# Side-chain changes in a minibinder against a VapC family toxin

The target was a type II toxin-antitoxin system VapC family toxin from Gammaproteobacteria.

Target sequence: MRSIILDTCAFLWWIDDSAELGEASKALIADPNNNIYVSAATAWEISIKTNLKKLTAPSNIPLVIQNQGFIEIPILGKHGEQAGQLPMHHKDPFDRVIISQAMESGYEVMTSDTKFSLYKTITVLDSRK

Starting binder sequence: SEELAKLAIEAGILRQIILQILMSKWKKENPGASDGEIREVYIEVRTKLKAIFRIIIEALAEQ

This is the structural model for those sequences.
């Protein structure tokens, strides 16, 4: 049993059934014995980008998460504080929240963003594989 | 064509809305289902909807 946080891009690739999501990654997400997590930061990022017309995505992302059998991770004050304190390898505030949630939980992070690997205290899975 | 491309985008949005409705109903009927069981059903429903929408889009493209 593995516990895996999807970053926003991996989440979107999964719900769109994108070929860009690697076969090993698809197998991990599809495995009913694994727990799949999505941050509230992902819902926030998608909502902002959809409102700015930079992204097309379904409405009601929290319901989409629930209906896929994924588990939402709330953003707690400790996540916000830790995200502010991270080394500046990654500057995107949504990804910094996801990194802080991974550090706090010990869960693996599935992403295609190579900047995540610069944080040595988290385990990164390549979403392209 | 530009109209067909717009239709494909709108069809994708509609497909996701239908997925949300179907999964919400299934979960209400199966309140004891685990997250893994929900995921298995979601994959099955998504696969069927994708096949249906592909047929519709291909038929429209032949117009």
């Amino acid at each position: 049993m593995r516990s895996i946080i999807l970053d926003t891009c991996a989440f979107l690739w999964w719900i769109d059934d994108s070929a860009e999501l690697g076969e090993a990654s698809k197998a991990l997400i599809a495995d009913p014995n694994n727990n799949i997590y999505v941050s509230a930061a992902t819902a926030w990022e998608i909502s902002i980008k959809t409102n700015l017309k930079k992204l097309t995505a379904p409405s009601n992302i929290p319901l989409v998460i629930q209906n896929q059998g994924f588990i939402e991770i709330p953003i707690l004050g400790k996540h916000g504080e830790q995200a502010g304190q991270l080394p500046m390898h990654h500057k995107d505030p949504f990804d910094r929240v996801i990194i802080s949630q991974a550090m706090e939980s010990g869960y693996e992070v599935m992403t295609s963003d190579t900047k995540f690997s610069l944080y040595k205290t988290i385990t990164v899975l390549d979403s392209r594989k | 064509s530009e109209e067909l491309a717009k239709l494909a985008i709108e069809a994708g949005i509609l497909r996701q809305i239908i997925l949300q409705i179907l999964m919400s109903k299934w979960k209400k009927e199966n309140p004891g289902a685990s997250d893994g069981e929900i995921r298995e059903v979601y994959i099955e429903v998504r696969t069927k909807l994708k096949a249906i929408f592909r047929i519709i889009i291909e038929a429209l493209a032949e117009q």

Every structure and every effect on binding described here was computed, not measured.

## I9->N, R39->F and Y42->H

The first mutant combined I9->N in the binder's first helix with R39->F and Y42->H in its second. I9 had only grazed target T56, whereas R39 had hydrogen-bonded to the backbone of target I29, D31, N34 and G69 and rested against F70. Y42 had hydrogen-bonded to target Q68.

The mutant was predicted to bind much more weakly than the starting design, which remained the running best. No reliable complex emerged. Lost hydrogen bonds were a plausible cause, but no single change could be blamed.

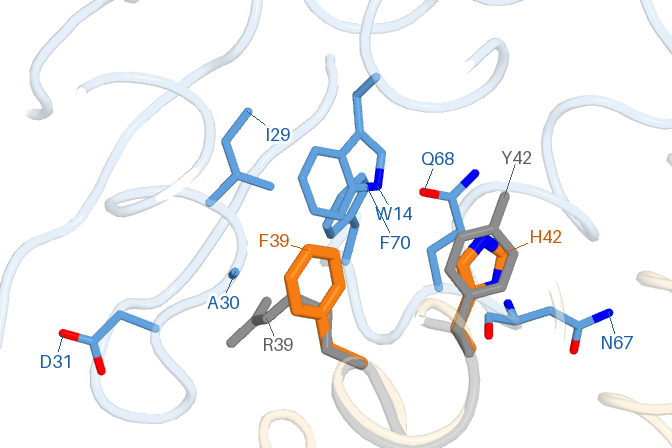
R39->F and Y42->H overlaid on the earlier pose, with old side chains gray, new ones orange, and target residues, including I29, Q68 and F70, blue. Only one of the repeated predictions is pictured each time, with dashes for its possible hydrogen bonds; the description keeps to bonds found in a majority of the models.

## Q16->F, R39->K and Y42->A

Q16->F replaced a glutamine that touched target P58 and hydrogen-bonded to the backbone of target I15. With it, R39->K altered the backbone-binding arginine and Y42->A removed the ring beside target Q68. The predicted effect was strongly negative, and the binder could not be placed with confidence, leaving each change's role unclear.

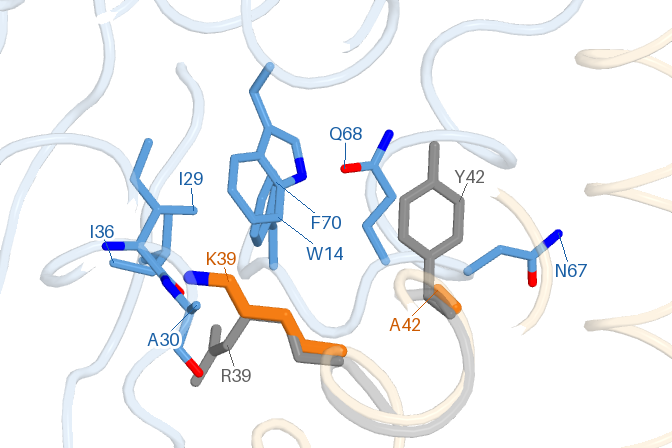
R39->K and Y42->A overlaid on the earlier pose, near target W14, I29 and Q68.

## R39->K

Made alone, R39->K kept the positive charge facing the backbone of target I29, D31, N34 and G69. This mutant greatly underperformed the starting design in silico and had no dependable pose. Charge was apparently insufficient: arginine's flat guanidinium group can donate hydrogen bonds across a span that lysine's amine cannot cover.

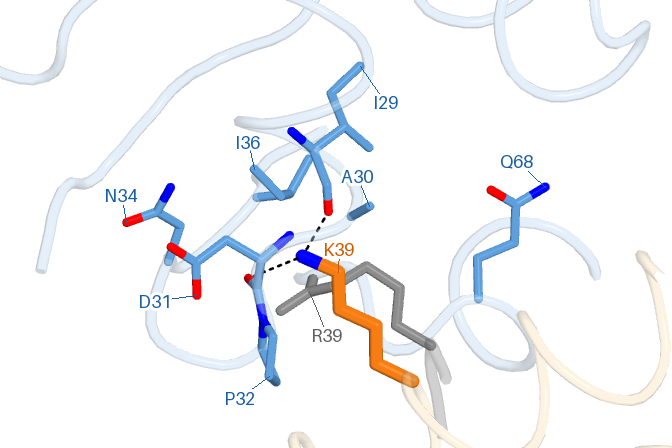
R39->K among target I29, D31 and N34.

## M23->V

The change M23->V replaced a first-helix methionine that lay against target N67. Predicted binding became much weaker, with no trustworthy complex to inspect. Valine, being short and branched near the backbone, may have failed to reach the target or suited the helix less well.

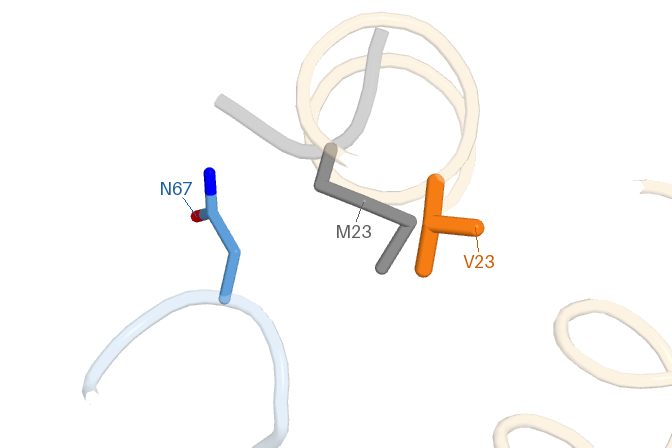
M23->V beside target N67.

## D35->L, Y42->L and R46->A

D35->L and Y42->L changed residues touching target G69 and Q68, respectively. R46->A removed an arginine that formed a salt bridge with target D17 and a hydrogen bond to the backbone of target W14.

In silico, the mutant underperformed by a wide margin, and its placement was uncertain. Neither leucine at 42 nor alanine at 46 could supply the original polar bonds, which probably contributed.

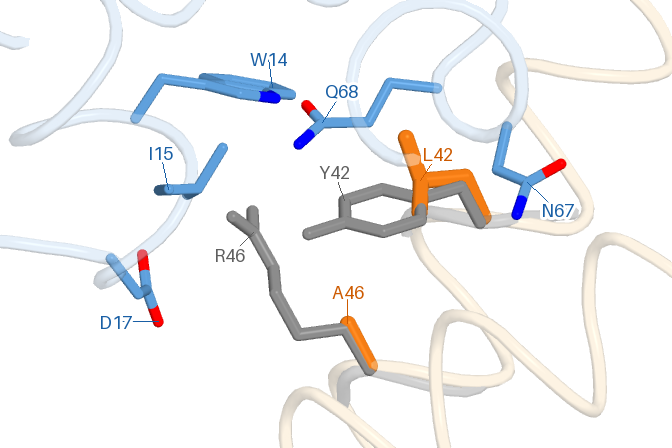
Y42->L and R46->A overlaid on the earlier pose, near target W14, D17 and Q68.

## I13->V, S24->P and K27->R

I13->V, S24->P and K27->R all fell in the first helix. I13 had contacted target T56, S24 had hydrogen-bonded to target N67, and K27 to target Q66 and N67. Much weaker binding was predicted, without a credible pose. Proline was the likeliest culprit because it interrupts a helix's backbone hydrogen bonds, although it was never tested alone.

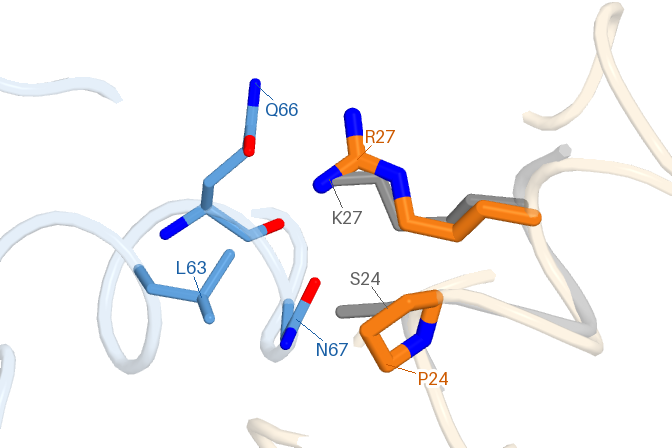
K27->R and S24->P overlaid on the earlier pose, near target L63, Q66 and N67.

## Q20->E

Q20->E exchanged an amide for a carboxylate of similar size. The glutamine had touched target V64 and hydrogen-bonded to the backbone of target S59, while its own backbone bonded to target N67.

The mutant was predicted to bind more tightly and became the running best. E20 gave up the S59 bond, kept the other contacts and added a side-chain hydrogen bond to target N67. Elsewhere, binder D35 reached target I71 and binder R39 reached target A30, while some contacts lapsed, including those to target T56 and I15. Glutamate is a strong hydrogen-bond acceptor, so a better match to the N67 amide may have outweighed the losses.

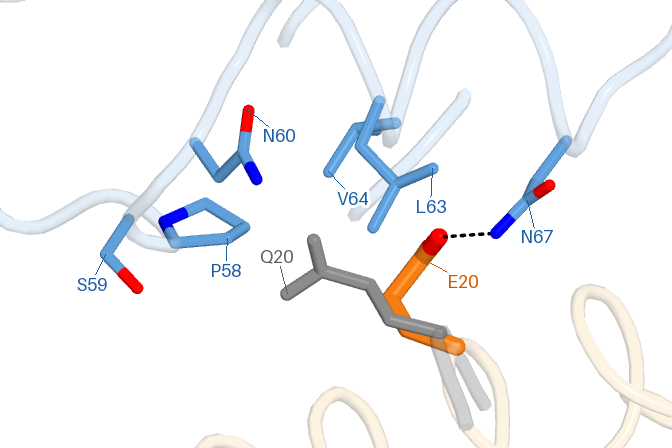
Q20->E near target S59, V64 and N67.

## Q16->F, D35->P and I43->V

To the design carrying E20 were added Q16->F, D35->P and I43->V. Q16 had touched target P58, D35 target G69 and I71, and I43 target W14 and A30.

The combination outperformed the running best in silico, and all three changes were carried forward. F16 lay against both P58 and V64 of the target, P35 retained the I71 contact, and V43 kept isoleucine's partners. The phenyl ring plausibly covered more nonpolar surface, and proline can be comfortable near the start of a helix, but their contributions were not separated.

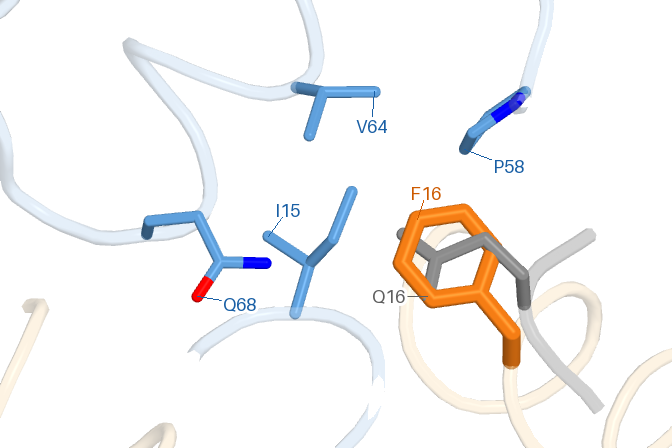
Q16->F near target I15, P58 and V64.

## F16->W, P35->V and R39->Y

F16->W enlarged the ring on target P58 and V64, P35->V changed the neighbor of target I71, and R39->Y replaced the arginine bonded to the target backbone. The predicted effect was large and negative. No convincing pose was found, and tyrosine's inability to reproduce arginine's hydrogen bonds offered the simplest explanation.

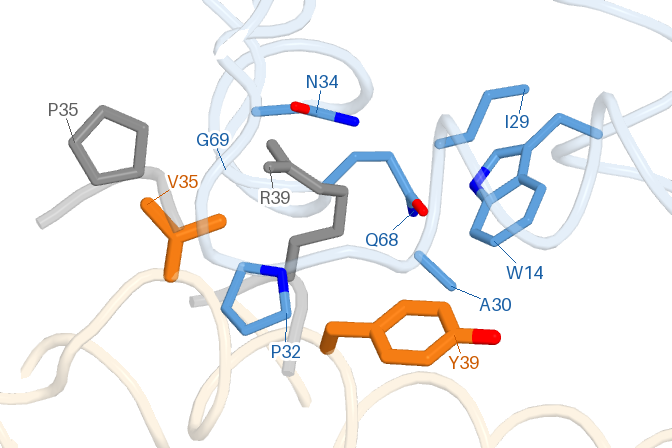
R39->Y and P35->V near target I29, N34 and G69.

## F16->Y and R39->L

F16->Y added a hydroxyl to the ring beside target P58. R39->L put a purely nonpolar group where arginine had both bonded to the target backbone and touched target I29, I36 and F70. The mutant was expected to bind far more weakly, and its pose was unresolved. Despite those nonpolar neighbors, position 39 seemed to need more than hydrophobic contact.

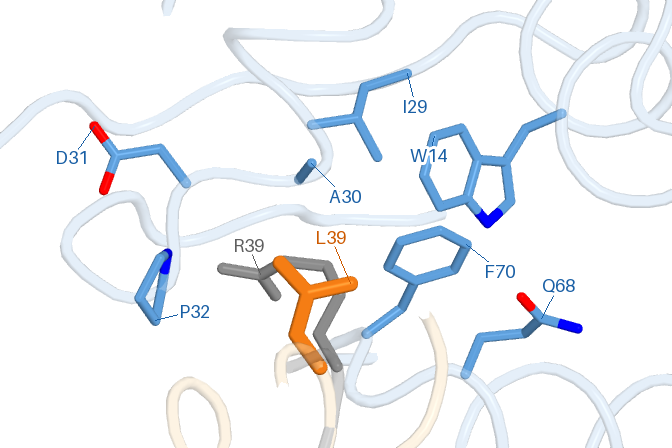
R39->L overlaid on the earlier pose, near target I29, D31 and F70.

## I38->V

I38->V trimmed one carbon from the side chain resting on target G69. Predicted binding was essentially unchanged, and the running best kept I38. Valine still reached G69, while binder K27 traded its hydrogen bond to target N67 for one to the backbone of target Q66. The extra carbon appeared dispensable.

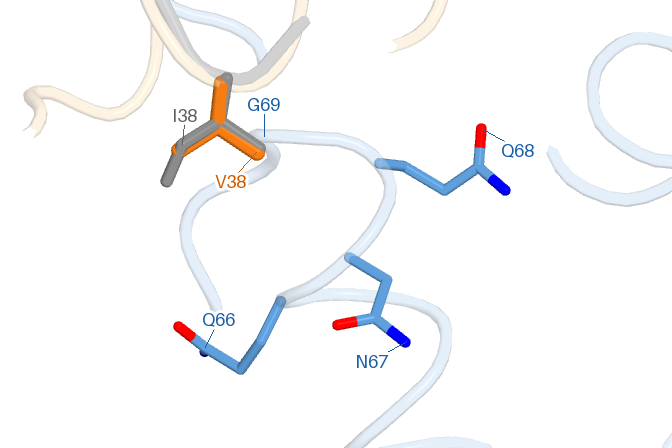
I38->V beside target Q68 and G69.

## F16->I and P35->E

F16->I removed the ring covering target P58 and V64, and P35->E placed an acid where proline had met target I71. This pair underperformed badly in silico. Binder I16 only brushed target I15, D16 and P58, whereas E35 contacted target G69 and I71. Poorer packing at position 16 was the more evident cause, though a cost from E35 could not be excluded.

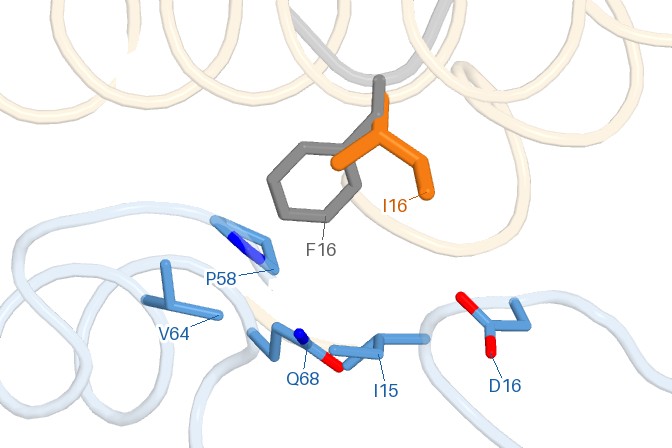
F16->I near target I15, D16, P58 and V64.

## P35->V, R39->Y and Y42->H

This mutant carried P35->V, R39->Y and Y42->H. P35 had touched target I71, R39 had bonded to the target backbone, and Y42 had lain against target W14 and Q68, hydrogen-bonding to the latter. Computed binding weakened sharply, and no pose could be trusted. The loss of R39 may have been enough, since every mutant lacking it behaved this way.

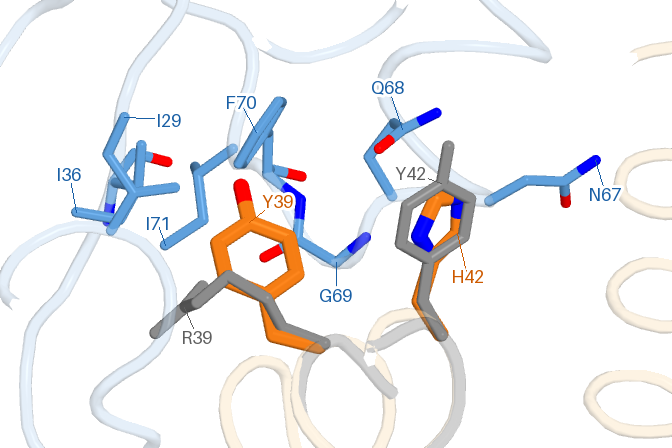
R39->Y and Y42->H overlaid on the earlier pose, near target I29, Q68 and F70.

## G36->A and Y42->W

G36->A added a methyl group where glycine scarcely reached target P32, and Y42->W enlarged the ring against target W14 and Q68. The predicted effect was neutral, and neither change was kept.

A36 made fuller contact with P32, and W42 retained both neighbors without the Q68 hydrogen bond. A large ring may therefore have mattered more than the hydroxyl, unless new contacts, including one from binder I38 to target N67, masked a loss.

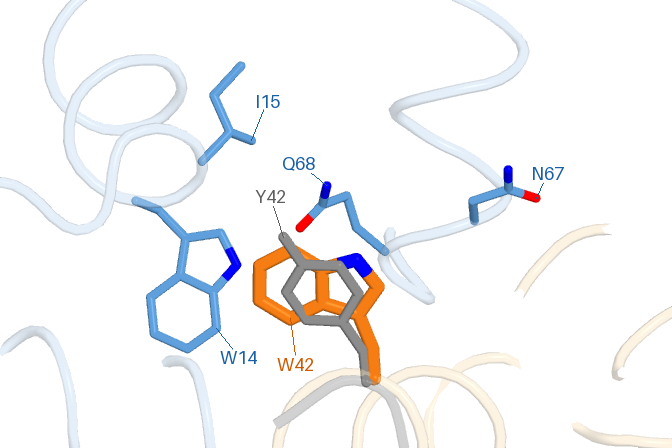
Y42->W near target W14 and Q68.

## E20->N and P35->L

E20->N shortened and neutralized the residue touching target V64 and bonding to target N67, while P35->L replaced the proline on target I71. The mutant was predicted to bind more weakly.

N20 still hydrogen-bonded to N67 but no longer nestled against it or V64. L35 touched target G69 and I71, and binder Y42 lost its bond to target Q68. Glutamate's reach or charge may have been important, although position 35 could also have contributed.

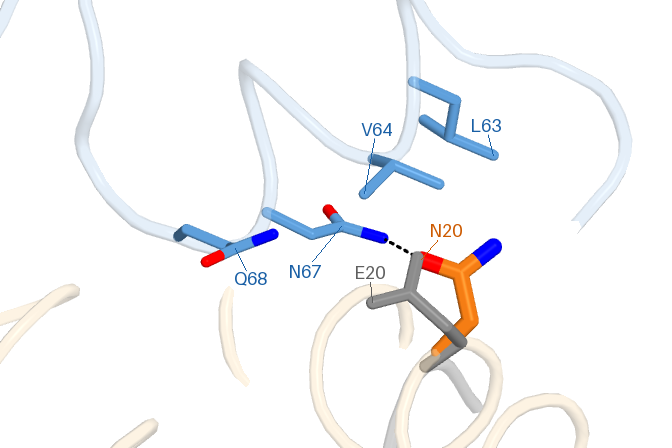
E20->N near target V64 and N67.

## K27->F, Y42->V and R46->Y

K27->F, Y42->V and R46->Y replaced residues hydrogen-bonded, respectively, to target N67, Q68 and the W14 backbone. R46 had also paired with target D17. The predicted effect was negative. F27 stayed against target Q66 and N67, V42 against Q68 and Y46 against D17, but the hydrogen bonds, the salt bridge and these positions' contacts with W14 disappeared. Merely touching these polar residues seemed a poor substitute for bonding to them.

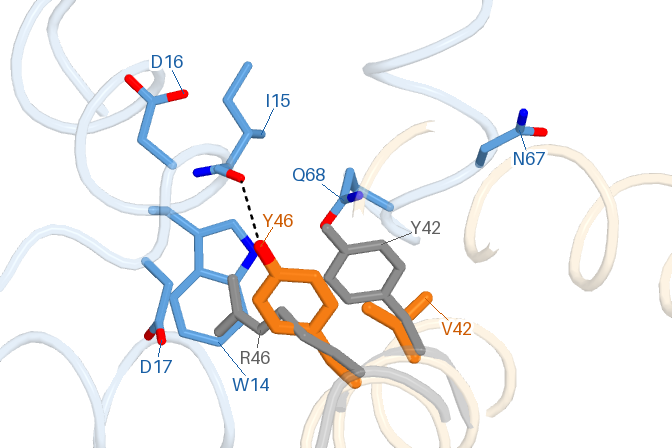
R46->Y and Y42->V near target W14, D17 and Q68.

## I38->S and R46->N

I38->S shrank the residue on target G69, and R46->N shortened the one spanning target W14 and D17. In silico, the mutant underperformed the running best. S38 and N46 only skimmed G69 and D17, and a new hydrogen bond from binder R15 to the backbone of target I15 did not compensate. Both side chains were probably too short, and asparagine also lacked the charge for a salt bridge.

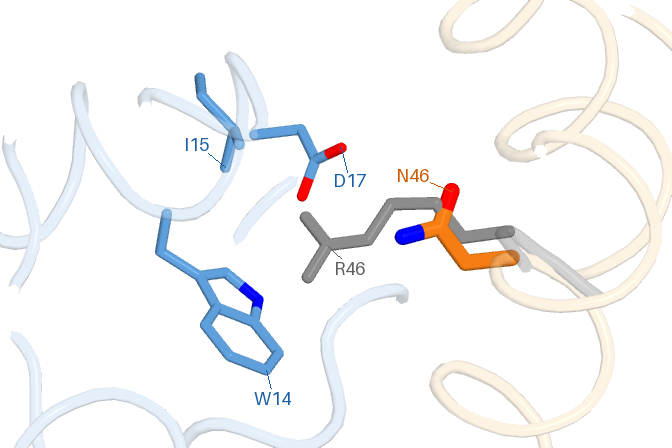
R46->N near target W14, I15 and D17.

## S24->T and K27->R

S24->T and K27->R altered residues that each hydrogen-bonded to target N67, with K27 also touching target Q66. Tighter binding was predicted, and this mutant became the running best.

T24 preserved the N67 bond, while R27 hydrogen-bonded to both Q66 and N67. Arginine's ability to bridge neighboring amides was a likely reason, though threonine may have shared the credit. The result also suggested that R27 had not caused the earlier decline, when it accompanied I13->V and S24->P.

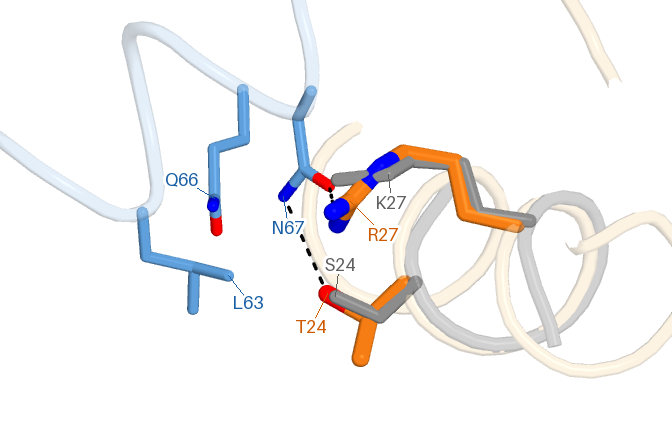
K27->R and S24->T near target L63, Q66 and N67.

## G36->L and R46->Y

G36->L added bulk at a position grazing target P32, and R46->Y replaced the arginine bonded to target W14 and D17. The mutant greatly underperformed in silico and was not carried forward.

L36 contacted target P32 and N35, and Y46 hydrogen-bonded to D17 without the salt bridge or the W14 contacts. Binder E40 and K50 also lost their packing against target P32 and D17, respectively. Losing arginine probably hurt, but the other mutant with Y46 had declined less, so crowding by leucine may have added to the cost.

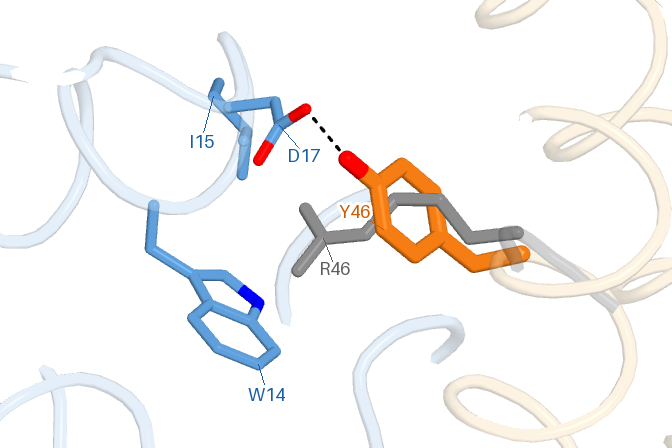
R46->Y beside target W14, I15 and D17.

## The design with Q16->F, Q20->E, S24->T, K27->R, D35->P and I43->V

The best design overall carried these six changes. It had a confidently modelled interface and was predicted to bind much more tightly than the starting binder.

Final binder sequence: SEELAKLAIEAGILRFIILEILMTKWRKENPGASPGEIREVYVEVRTKLKAIFRIIIEALAEQ

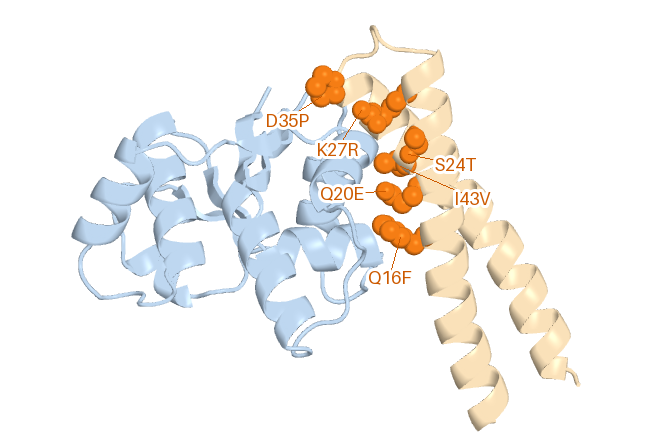
The whole final complex, with the target pale blue, the binder pale orange, and side chains that differ from the start as orange spheres.

On the binder's second helix, the predictions favored arginine at 39, bonded to the backbone of target I29, D31, N34 and G69. Even lysine could not stand in for it. They also favored arginine at 46, which reached target W14 and joined binder K50 in pairing with target D17, and a large aromatic ring at 42 against target W14 and Q68. Modest nonpolar residues sufficed nearby: proline at 35, isoleucine or valine at 38, and valine at 43.

On the first helix, the predictions favored phenylalanine at 16 over target P58 and V64, and a cluster around target N67: glutamate at 20 as a hydrogen-bond acceptor, methionine at 23 for packing, a small hydroxyl-bearing residue at 24, and arginine at 27, which also bonded to target Q66.

The predictions most clearly disfavored replacing R39 or putting valine at 23. On the less direct evidence of combined changes, they also argued against replacing R46, smaller side chains at 16, 20 or 42, a bulky residue at 36, and proline at 24 within the first helix.